Client: What surface of the target does this nanobody cover?

Consultant: A largely helical patch of aromatic and other hydrophobic side chains, with a lysine among them, on a DUF6888 domain-containing protein from Cyanophyceae. Every structure and binding outcome here is computed, not measured.

Client: The target sequence is: MTNSEEQGANYSYEKYTAQLLTCFSLTYWATKMYLPVNVVRVDERTGQVFFLAGEETAILINRNGLWRLL

The starting nanobody is: QLQLVESGGGLVQPGGSLRLSCEASGFTFSEYNMAWYRQAPGKQRELVAFIDDGGFTLYADSVKGRFTISRDNAKNTVYLQMNSLRPEDTAIYYCAKPDRDKSGKRKVYWGKGTPVTVSS

Backbone model:
Amino acid sequence: MTNSEEQGANYSYEKYTAQLLTCFSLTYWATKMYLPVNVVRVDERTGQVFFLAGEETAILINRNGLWRLL
Amino acid sequence: QLQLVESGGGLVQPGGSLRLSCEASGFTFSEYNMAWYRQAPGKQRELVAFIDDGGFTLYADSVKGRFTISRDNAKNTVYLQMNSLRPEDTAIYYCAKPDRDKSGKRKVYWGKGTPVTVSS
Repeated sequence: MTNSEEQGANYSYEKYTAQLLTCFSLTYWATKMYLPVNVVRVDERTGQVFFLAGEETAILINRNGLWRLL
Repeated sequence: QLQLVESGGGLVQPGGSLRLSCEASGFTFSEYNMAWYRQAPGKQRELVAFIDDGGFTLYADSVKGRFTISRDNAKNTVYLQMNSLRPEDTAIYYCAKPDRDKSGKRKVYWGKGTPVTVSS
């Protein structure tokens, strides 16, 4: 993997835009549910984001920004 | 005394529609956020849809485009319009009011639930 722009779509922040929007929506939701956002973690191997609100609301955010409860 | 009473559940064929209602009493409804959760047999209760006091909404991706949460503050009621129902939507649906108790600790108040069955 290089700093070269020819691979840029996979490493630019634009390919993460859907995940960023989902993260913000879930954060706003968690705030309104009185839940702390305890974990937001990116798995660079899979591109998924793990999002934990409170102790029990575990969410996985796929590369396309779709999310599901675990 | 706080009450959340769901209604509108039932048996429906795949592709059908149902509208759930949750009538709230015992608090100033317009000041609170509301949610619908569901629980299928053998599964954990999961978020379906959320609406805040200002009309912001969030949907589980499994229902997005098919379900619509709304509220009528004059009637102290939150709704879930469920279209294009699938067998996977079969569950008990619960109205939820996120809040804090007297000591300031987080507490969610739940209705009794209304069952929805989607099958041929």

Numbering runs sequentially along each chain, without an antibody scheme. The first design changes the binder's aspartate 52 to phenylalanine, aspartate 99 to tryptophan and arginine 100 to leucine. Asp52, in CDR2, hydrogen-bonds to target Tyr28 and forms a salt bridge with target Lys32; the other two, in CDR3, touch target Tyr34, Asp99 only faintly. True or false: this strengthens binding.

Consultant: False; predicted binding gets far weaker. No reliable pose emerges, so contacts cannot tell us which mutation is responsible.

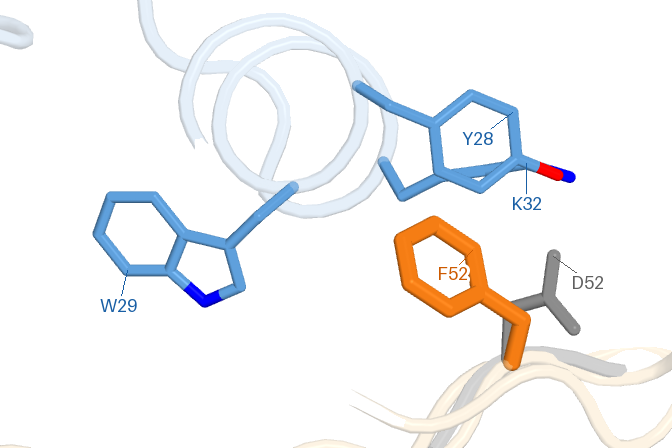
Aspartate 52 to phenylalanine, overlaid on the earlier pose, with the old side chain gray, the new one orange, and target Tyr28, Trp29 and Lys32 blue. Dashes in these pictures mark polar contacts in a single prediction; the description keeps to bonds found in a majority of the models.

Client: I'm considering phenylalanine 56 to leucine, in CDR2, where the ring rests against target Ser25 and Tyr28. Is that better or worse than the running best?

Consultant: Worse; predicted binding drops. The pose is uncertain, but leucine may fit against target Tyr28 less well than a flat ring.

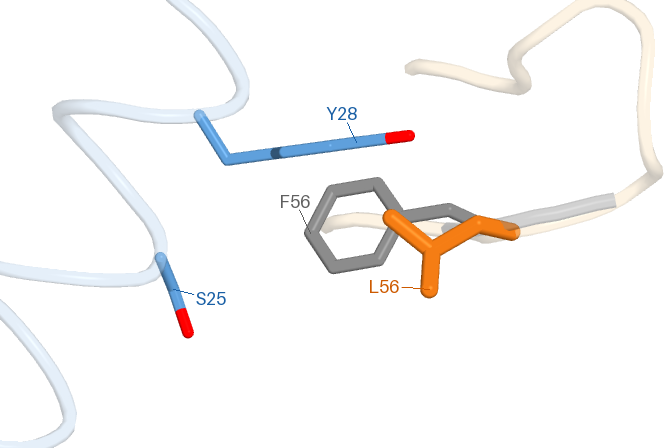
Phenylalanine 56 to leucine, overlaid on the earlier pose, beside target Ser25 and Tyr28.

Client: Is asparagine 33 to isoleucine favourable? This CDR1 residue touches target Lys32 and hydrogen-bonds to its backbone.

Consultant: No, it is predicted to be unfavourable here. Isoleucine's side chain cannot make that bond, though without a dependable pose the cause stays open.

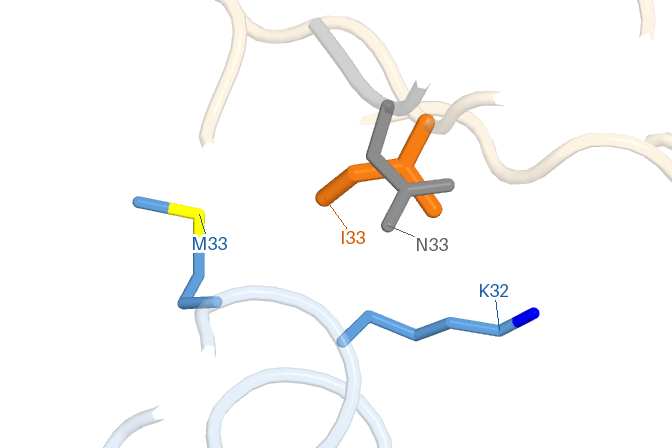
Asparagine 33 to isoleucine, near target Lys32 and Met33.

Client: The binder's Phe50, in CDR2, nestles against target Trp29, Lys32 and Met33. Does phenylalanine 50 to tyrosine leave affinity intact?

Consultant: No, predicted affinity drops. The binder's placement is unclear; perhaps an added hydroxyl is unwelcome on this greasy surface.

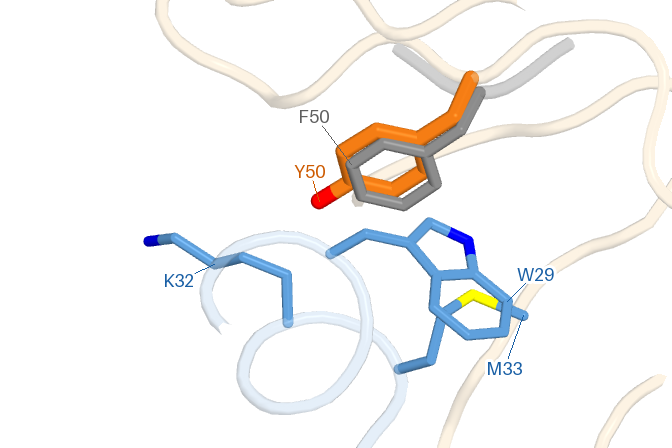
Phenylalanine 50 to tyrosine, beside target Trp29, Lys32 and Met33.

Client: Would methionine 34 to valine, at a CDR1 position with no lasting target contact, be a step backward?

Consultant: No, a predicted step forward, and it becomes the running best. Valine also stays off the target, but the binder's neighbouring Ala35 now meets target Met33. The shorter, branched side chain may subtly reposition its neighbours.

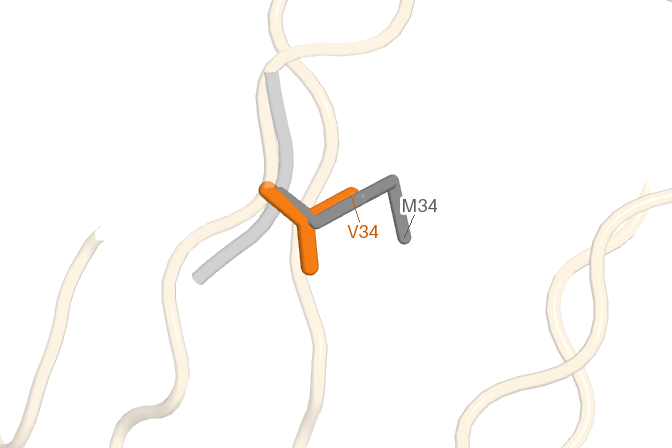
Methionine 34 to valine, with no target residue close enough to draw.

Client: Next come glutamate 31 to aspartate, asparagine 33 to aspartate and valine 108 to threonine. Only Asn33 steadily engages the target, at Lys32. True or false: binding strengthens.

Consultant: False; modelled binding gets much weaker. The binder's Asp33 gains a salt bridge to target Lys32 while its Asp52 loses one, and hydrogen bonds to the backbone of target Lys32 and Met33 disappear. The acids may be competing for that lysine, although no mutation is isolated.

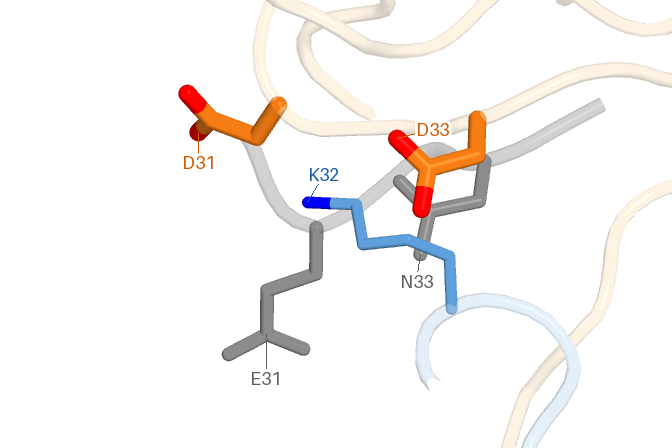
Asparagine 33 to aspartate and glutamate 31 to aspartate, with target Lys32.

Client: Suppose I order glutamate 31 to aspartate, glycine 54 to aspartate and aspartate 99 to glycine. Of these, only Asp99 reaches the target, grazing Tyr34. Better or worse?

Consultant: Neither; predicted binding is about the same, so the running best stands. Asp54 brushes target Tyr28, and the Gly99 backbone hydrogen-bonds to target Tyr34. Lost bonds to the backbone of target Lys32 and Met33 may offset those gains.

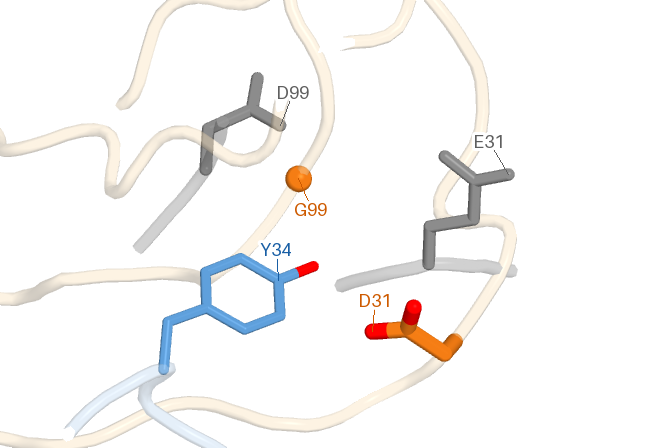
Aspartate 99 to glycine and glutamate 31 to aspartate, with target Tyr34.

Client: What about aspartate 53 to glycine, phenylalanine 56 to tyrosine and arginine 100 to histidine? Asp53 pairs with target Lys32, Phe56 touches target Ser25, Tyr28 and Trp29, and Arg100 leans on target Tyr34. Is the set favourable?

Consultant: No, the prediction is unfavourable. Tyr56 hydrogen-bonds to target Ser25 and still touches Tyr28, and His100 keeps target Tyr34, but Gly53 gives up the salt bridge. That loss plausibly contributes.

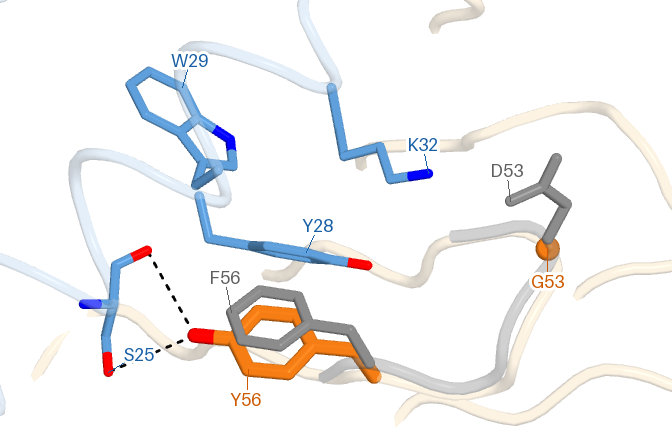
Phenylalanine 56 to tyrosine and aspartate 53 to glycine, with target Ser25, Tyr28, Trp29 and Lys32.

Client: Take phenylalanine 29 to tyrosine, aspartate 52 to serine and glycine 54 to aspartate. Asp52 bonds to target Tyr28 and Lys32, while the others have no stable contact. Is affinity unchanged?

Consultant: No, predicted affinity increases, and all three mutations join the running best. Ser52 lies against target Lys32, Asp54 takes over the hydrogen bond to target Tyr28, and the binder's Tyr29 stays off the interface. Moving the acid along CDR2 may suit this surface better than simply adding one, though Tyr29 could help indirectly.

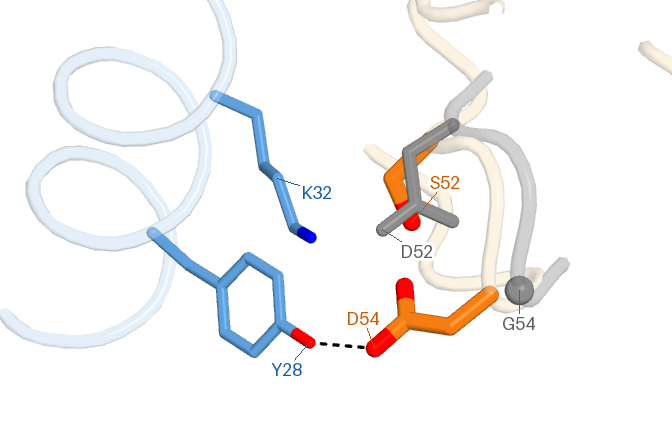
Aspartate 52 to serine and glycine 54 to aspartate, with target Tyr28 and Lys32.

Client: Would phenylalanine 56 to aspartate, proline 98 to valine and aspartate 99 to serine be a step backward? Phe56 covers target Ser25 and Tyr28, Pro98 meets target Met33 and Tyr34, and Asp99 skims that Tyr34.

Consultant: Yes, predicted binding worsens sharply. Val98 and Ser99 keep similar contacts, while Asp56 hydrogen-bonds to target Tyr28 but leaves Ser25. A small charged group is probably a poor substitute for the ring's broad surface.

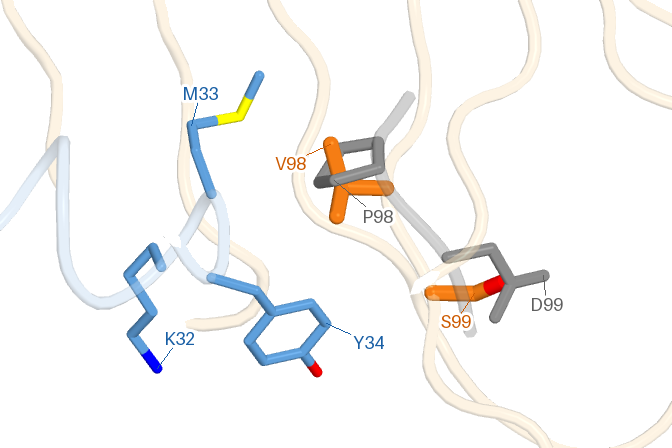
Proline 98 to valine and aspartate 99 to serine, with target Lys32, Met33 and Tyr34.

Client: Now serine 52 to aspartate accompanies phenylalanine 56 to aspartate and aspartate 99 to serine. Ser52 touches target Lys32, and the others start as before. True or false: this tightens binding.

Consultant: False; computed binding is far weaker. Asp52 regains its bonds to target Tyr28 and Lys32, and Asp56 also bonds to Tyr28, but the binder's Asp54 lets go. Both this design and the previous one carry Asp56 and Ser99, and the lost ring seems the likelier cause.

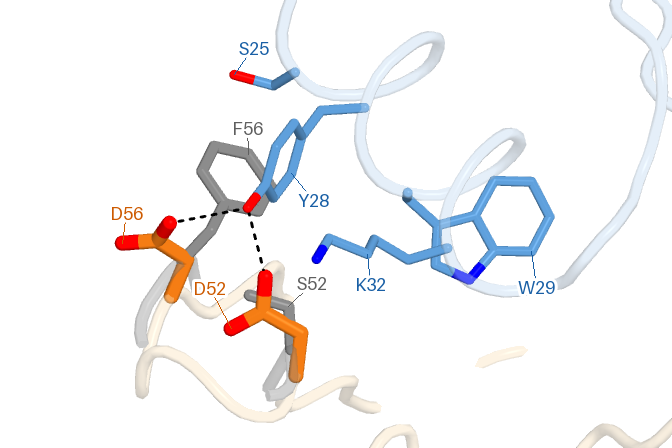
Serine 52 to aspartate and phenylalanine 56 to aspartate, with target Ser25, Tyr28, Trp29 and Lys32.

Client: I'm weighing serine 52 to arginine alone, at that same contact with target Lys32. Better or worse than the running best?

Consultant: Much worse; predicted binding falls steeply. Arg52 presses against target Tyr28 and Lys32, while the binder's Asn33, Asp53 and Asp54 lose their polar bonds to them. A long, positive side chain probably crowds the site and repels the lysine.

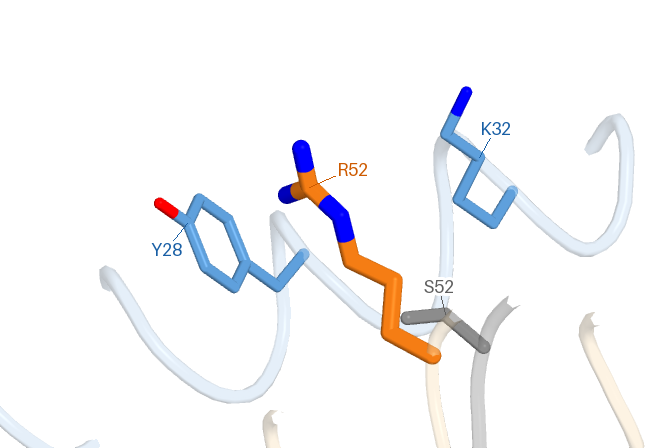
Serine 52 to arginine, beside target Tyr28 and Lys32.

Client: Is it favourable to combine glutamate 31 to aspartate, valine 34 to methionine and serine 52 to aspartate? Glu31 currently hydrogen-bonds to target Tyr34, Val34 has no regular partner, and Ser52 touches target Lys32.

Consultant: No, it is predicted to be strongly unfavourable. Asp31 loses contact, and Asp52 bonds to target Tyr28, but the binder's Asn33, Asp53 and Asp54 again lose their polar bonds. Undoing two adopted mutations may unsettle that network.

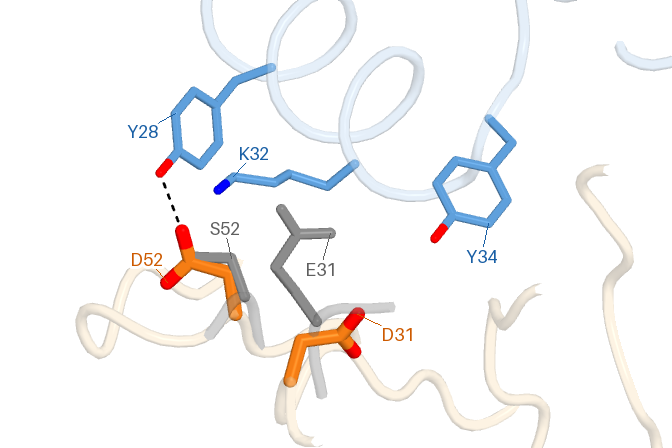
Serine 52 to aspartate and glutamate 31 to aspartate, with target Tyr28, Lys32 and Tyr34.

Client: Does serine 103 to arginine, at a CDR3 position off the interface, leave affinity intact?

Consultant: Yes, predicted affinity is intact. Arginine finds no lasting partner either, which probably explains the indifference. The running best keeps serine.

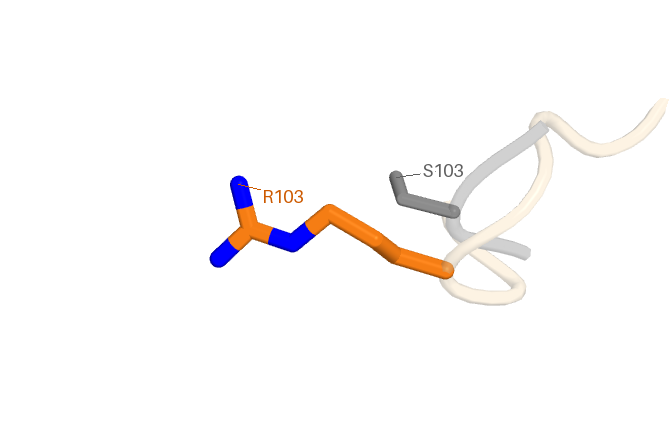
Serine 103 to arginine, with no target residue near enough to show.

Client: Would glutamate 31 to isoleucine, phenylalanine 50 to serine and aspartate 53 to glutamate set the binder back? Glu31 bonds to target Tyr34, Phe50 covers target Trp29, Lys32 and Met33, and Asp53 pairs with that lysine.

Consultant: Yes, modelled binding worsens. Glu53 preserves the salt bridge, but Ile31 disengages and Ser50 offers only a hydrogen bond to target Trp29. That likely fails to repay the lost hydrophobic contact.

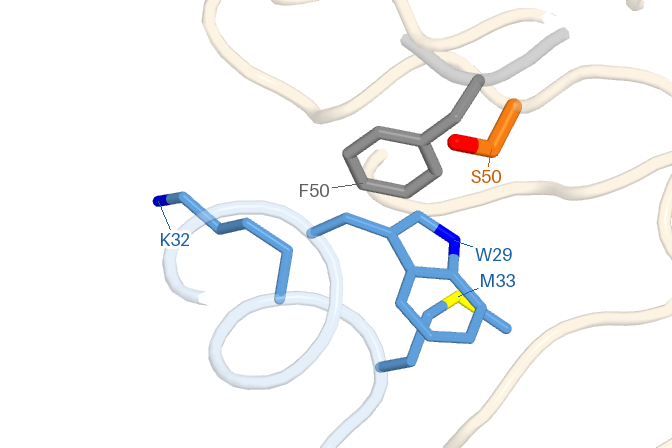
Phenylalanine 50 to serine, with target Trp29, Lys32 and Met33.

Client: Consider aspartate 53 to tryptophan, aspartate 54 to tyrosine and arginine 100 to methionine. The old residues engage target Lys32, Tyr28 and Tyr34, respectively. True or false: binding improves.

Consultant: False; predicted binding weakens. Met100 still touches target Tyr34, and the binder's Ser52 shifts to target Tyr28, but neither new ring settles on the target. Losing the acids' salt bridge and hydrogen bond is a plausible cause.

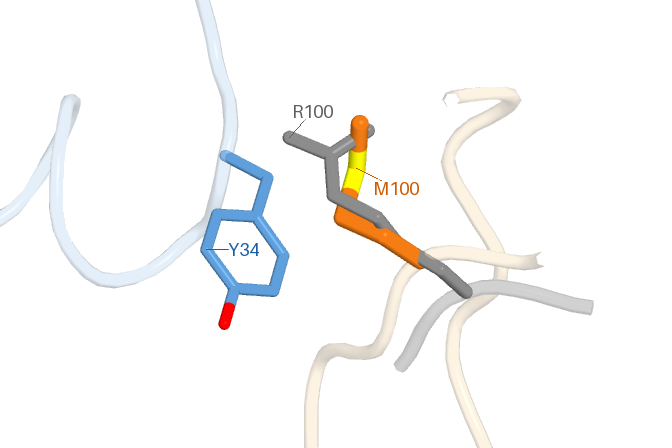
Arginine 100 to methionine, beside target Tyr34.

Client: If I order aspartate 54 to glutamate, where the acid hydrogen-bonds to target Tyr28, should I expect better or worse binding?

Consultant: Neither; the prediction is about the same, and Asp54 stays. Glutamate keeps the bond while other contacts reshuffle, suggesting that either length of acid can serve.

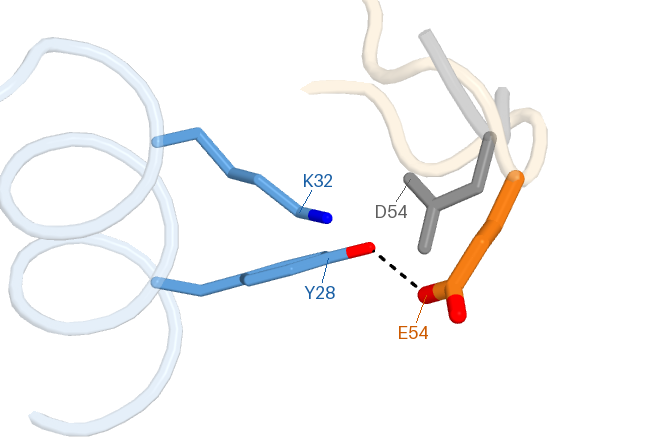
Aspartate 54 to glutamate, with target Tyr28 and Lys32.

Client: Are asparagine 33 to isoleucine, serine 103 to arginine and glycine 104 to lysine favourable together? Asn33 touches target Lys32 and bonds to its backbone; the CDR3 pair makes no lasting contact.

Consultant: Yes, the prediction is favourable, and this becomes the running best. Ile33 rests on target Lys32 without the bond, and Arg103 and Lys104 stay free. In the binder's framework, Tyr37 gains contact and a hydrogen bond with target Trp29, and Gln44 reaches target Leu69, while Arg106 in CDR3 loses its bonds to the target backbone. The binder may be seated a little differently. Isoleucine alone is unfavourable in the starting design and Arg103 alone is neutral, so the gain could depend on Lys104, the combination or the earlier mutations.

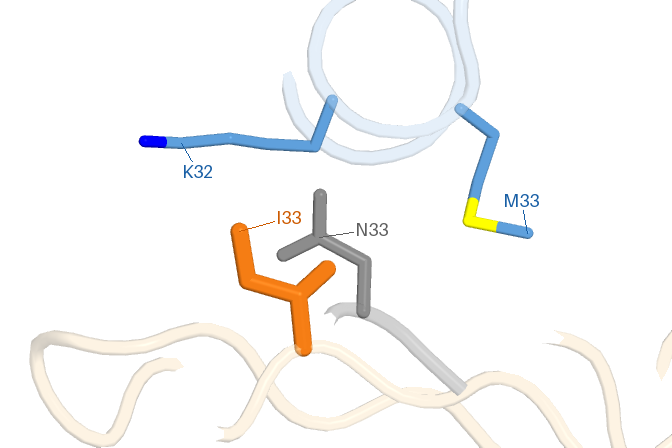
Asparagine 33 to isoleucine, beside target Lys32 and Met33.

Client: Would isoleucine 33 to asparagine, leucine 58 to methionine and aspartate 99 to tyrosine be a step backward? Ile33 touches target Lys32, Leu58 in CDR2 spans target Ser25, Leu26, Trp29 and Trp67, and the Asp99 backbone now bonds to target Tyr34.

Consultant: Yes, predicted binding worsens. Asn33 recovers its hydrogen bond and Met58 keeps the same neighbours, but Tyr99 merely grazes target Tyr34. The newly gained framework contacts with target Trp29 and Leu69 vanish, which may account for the decline.

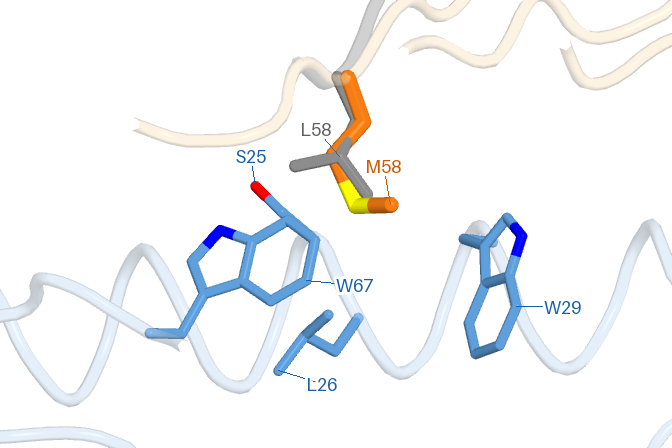
Leucine 58 to methionine, with target Ser25, Leu26, Trp29 and Trp67.

Client: Which design is best overall?

Consultant: The one carrying phenylalanine 29 to tyrosine, asparagine 33 to isoleucine, methionine 34 to valine, aspartate 52 to serine, glycine 54 to aspartate, serine 103 to arginine and glycine 104 to lysine. It is predicted to bind far better than the starting nanobody, with a confidently modelled interface.

Its sequence is: QLQLVESGGGLVQPGGSLRLSCEASGFTYSEYIVAWYRQAPGKQRELVAFISDDGFTLYADSVKGRFTISRDNAKNTVYLQMNSLRPEDTAIYYCAKPDRDKRKKRKVYWGKGTPVTVSS

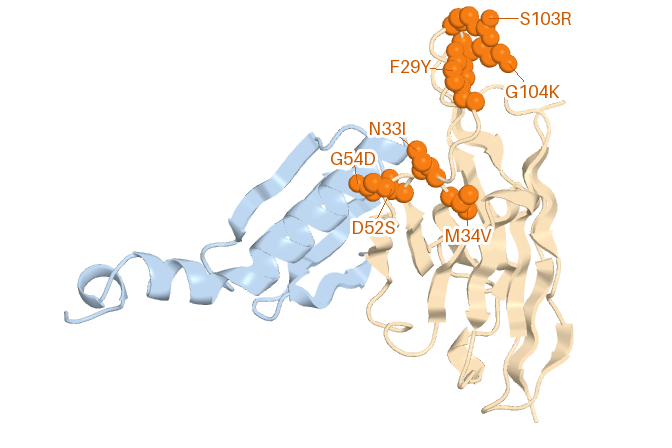
The whole final complex, with the target pale blue, the binder pale orange and the side chains that differ from the start as orange spheres.

Client: So what does this target want from a binder?

Consultant: The predictions favour a hydrophobic centre: binder Phe50 over target Trp29, Lys32 and Met33, Phe56 against target Ser25 and Tyr28, and Leu58 reaching from the helix to target Trp67. The binder's Pro98 covers target Met33 and Tyr34, and its framework residues Tyr37, Gln44, Leu47 and Asp61 extend the interface across target Trp29 and the strand.

Beside that centre, they favour well-placed acids, at binder position 53 for target Lys32 and 54 for target Tyr28, with a small serine at 52. Valine at binder position 34 seems to help indirectly, while isoleucine at 33 is supported only in combination.

They argue against replacing either central phenylalanine, even conservatively, and against bulk or positive charge at 52. Designs that strip the acids from 53 and 54, or add more at 33 or 56, also fare poorly, though always alongside other mutations. In these models, a new hydrogen bond or salt bridge is no assurance of improvement when it comes at the cost of existing contacts.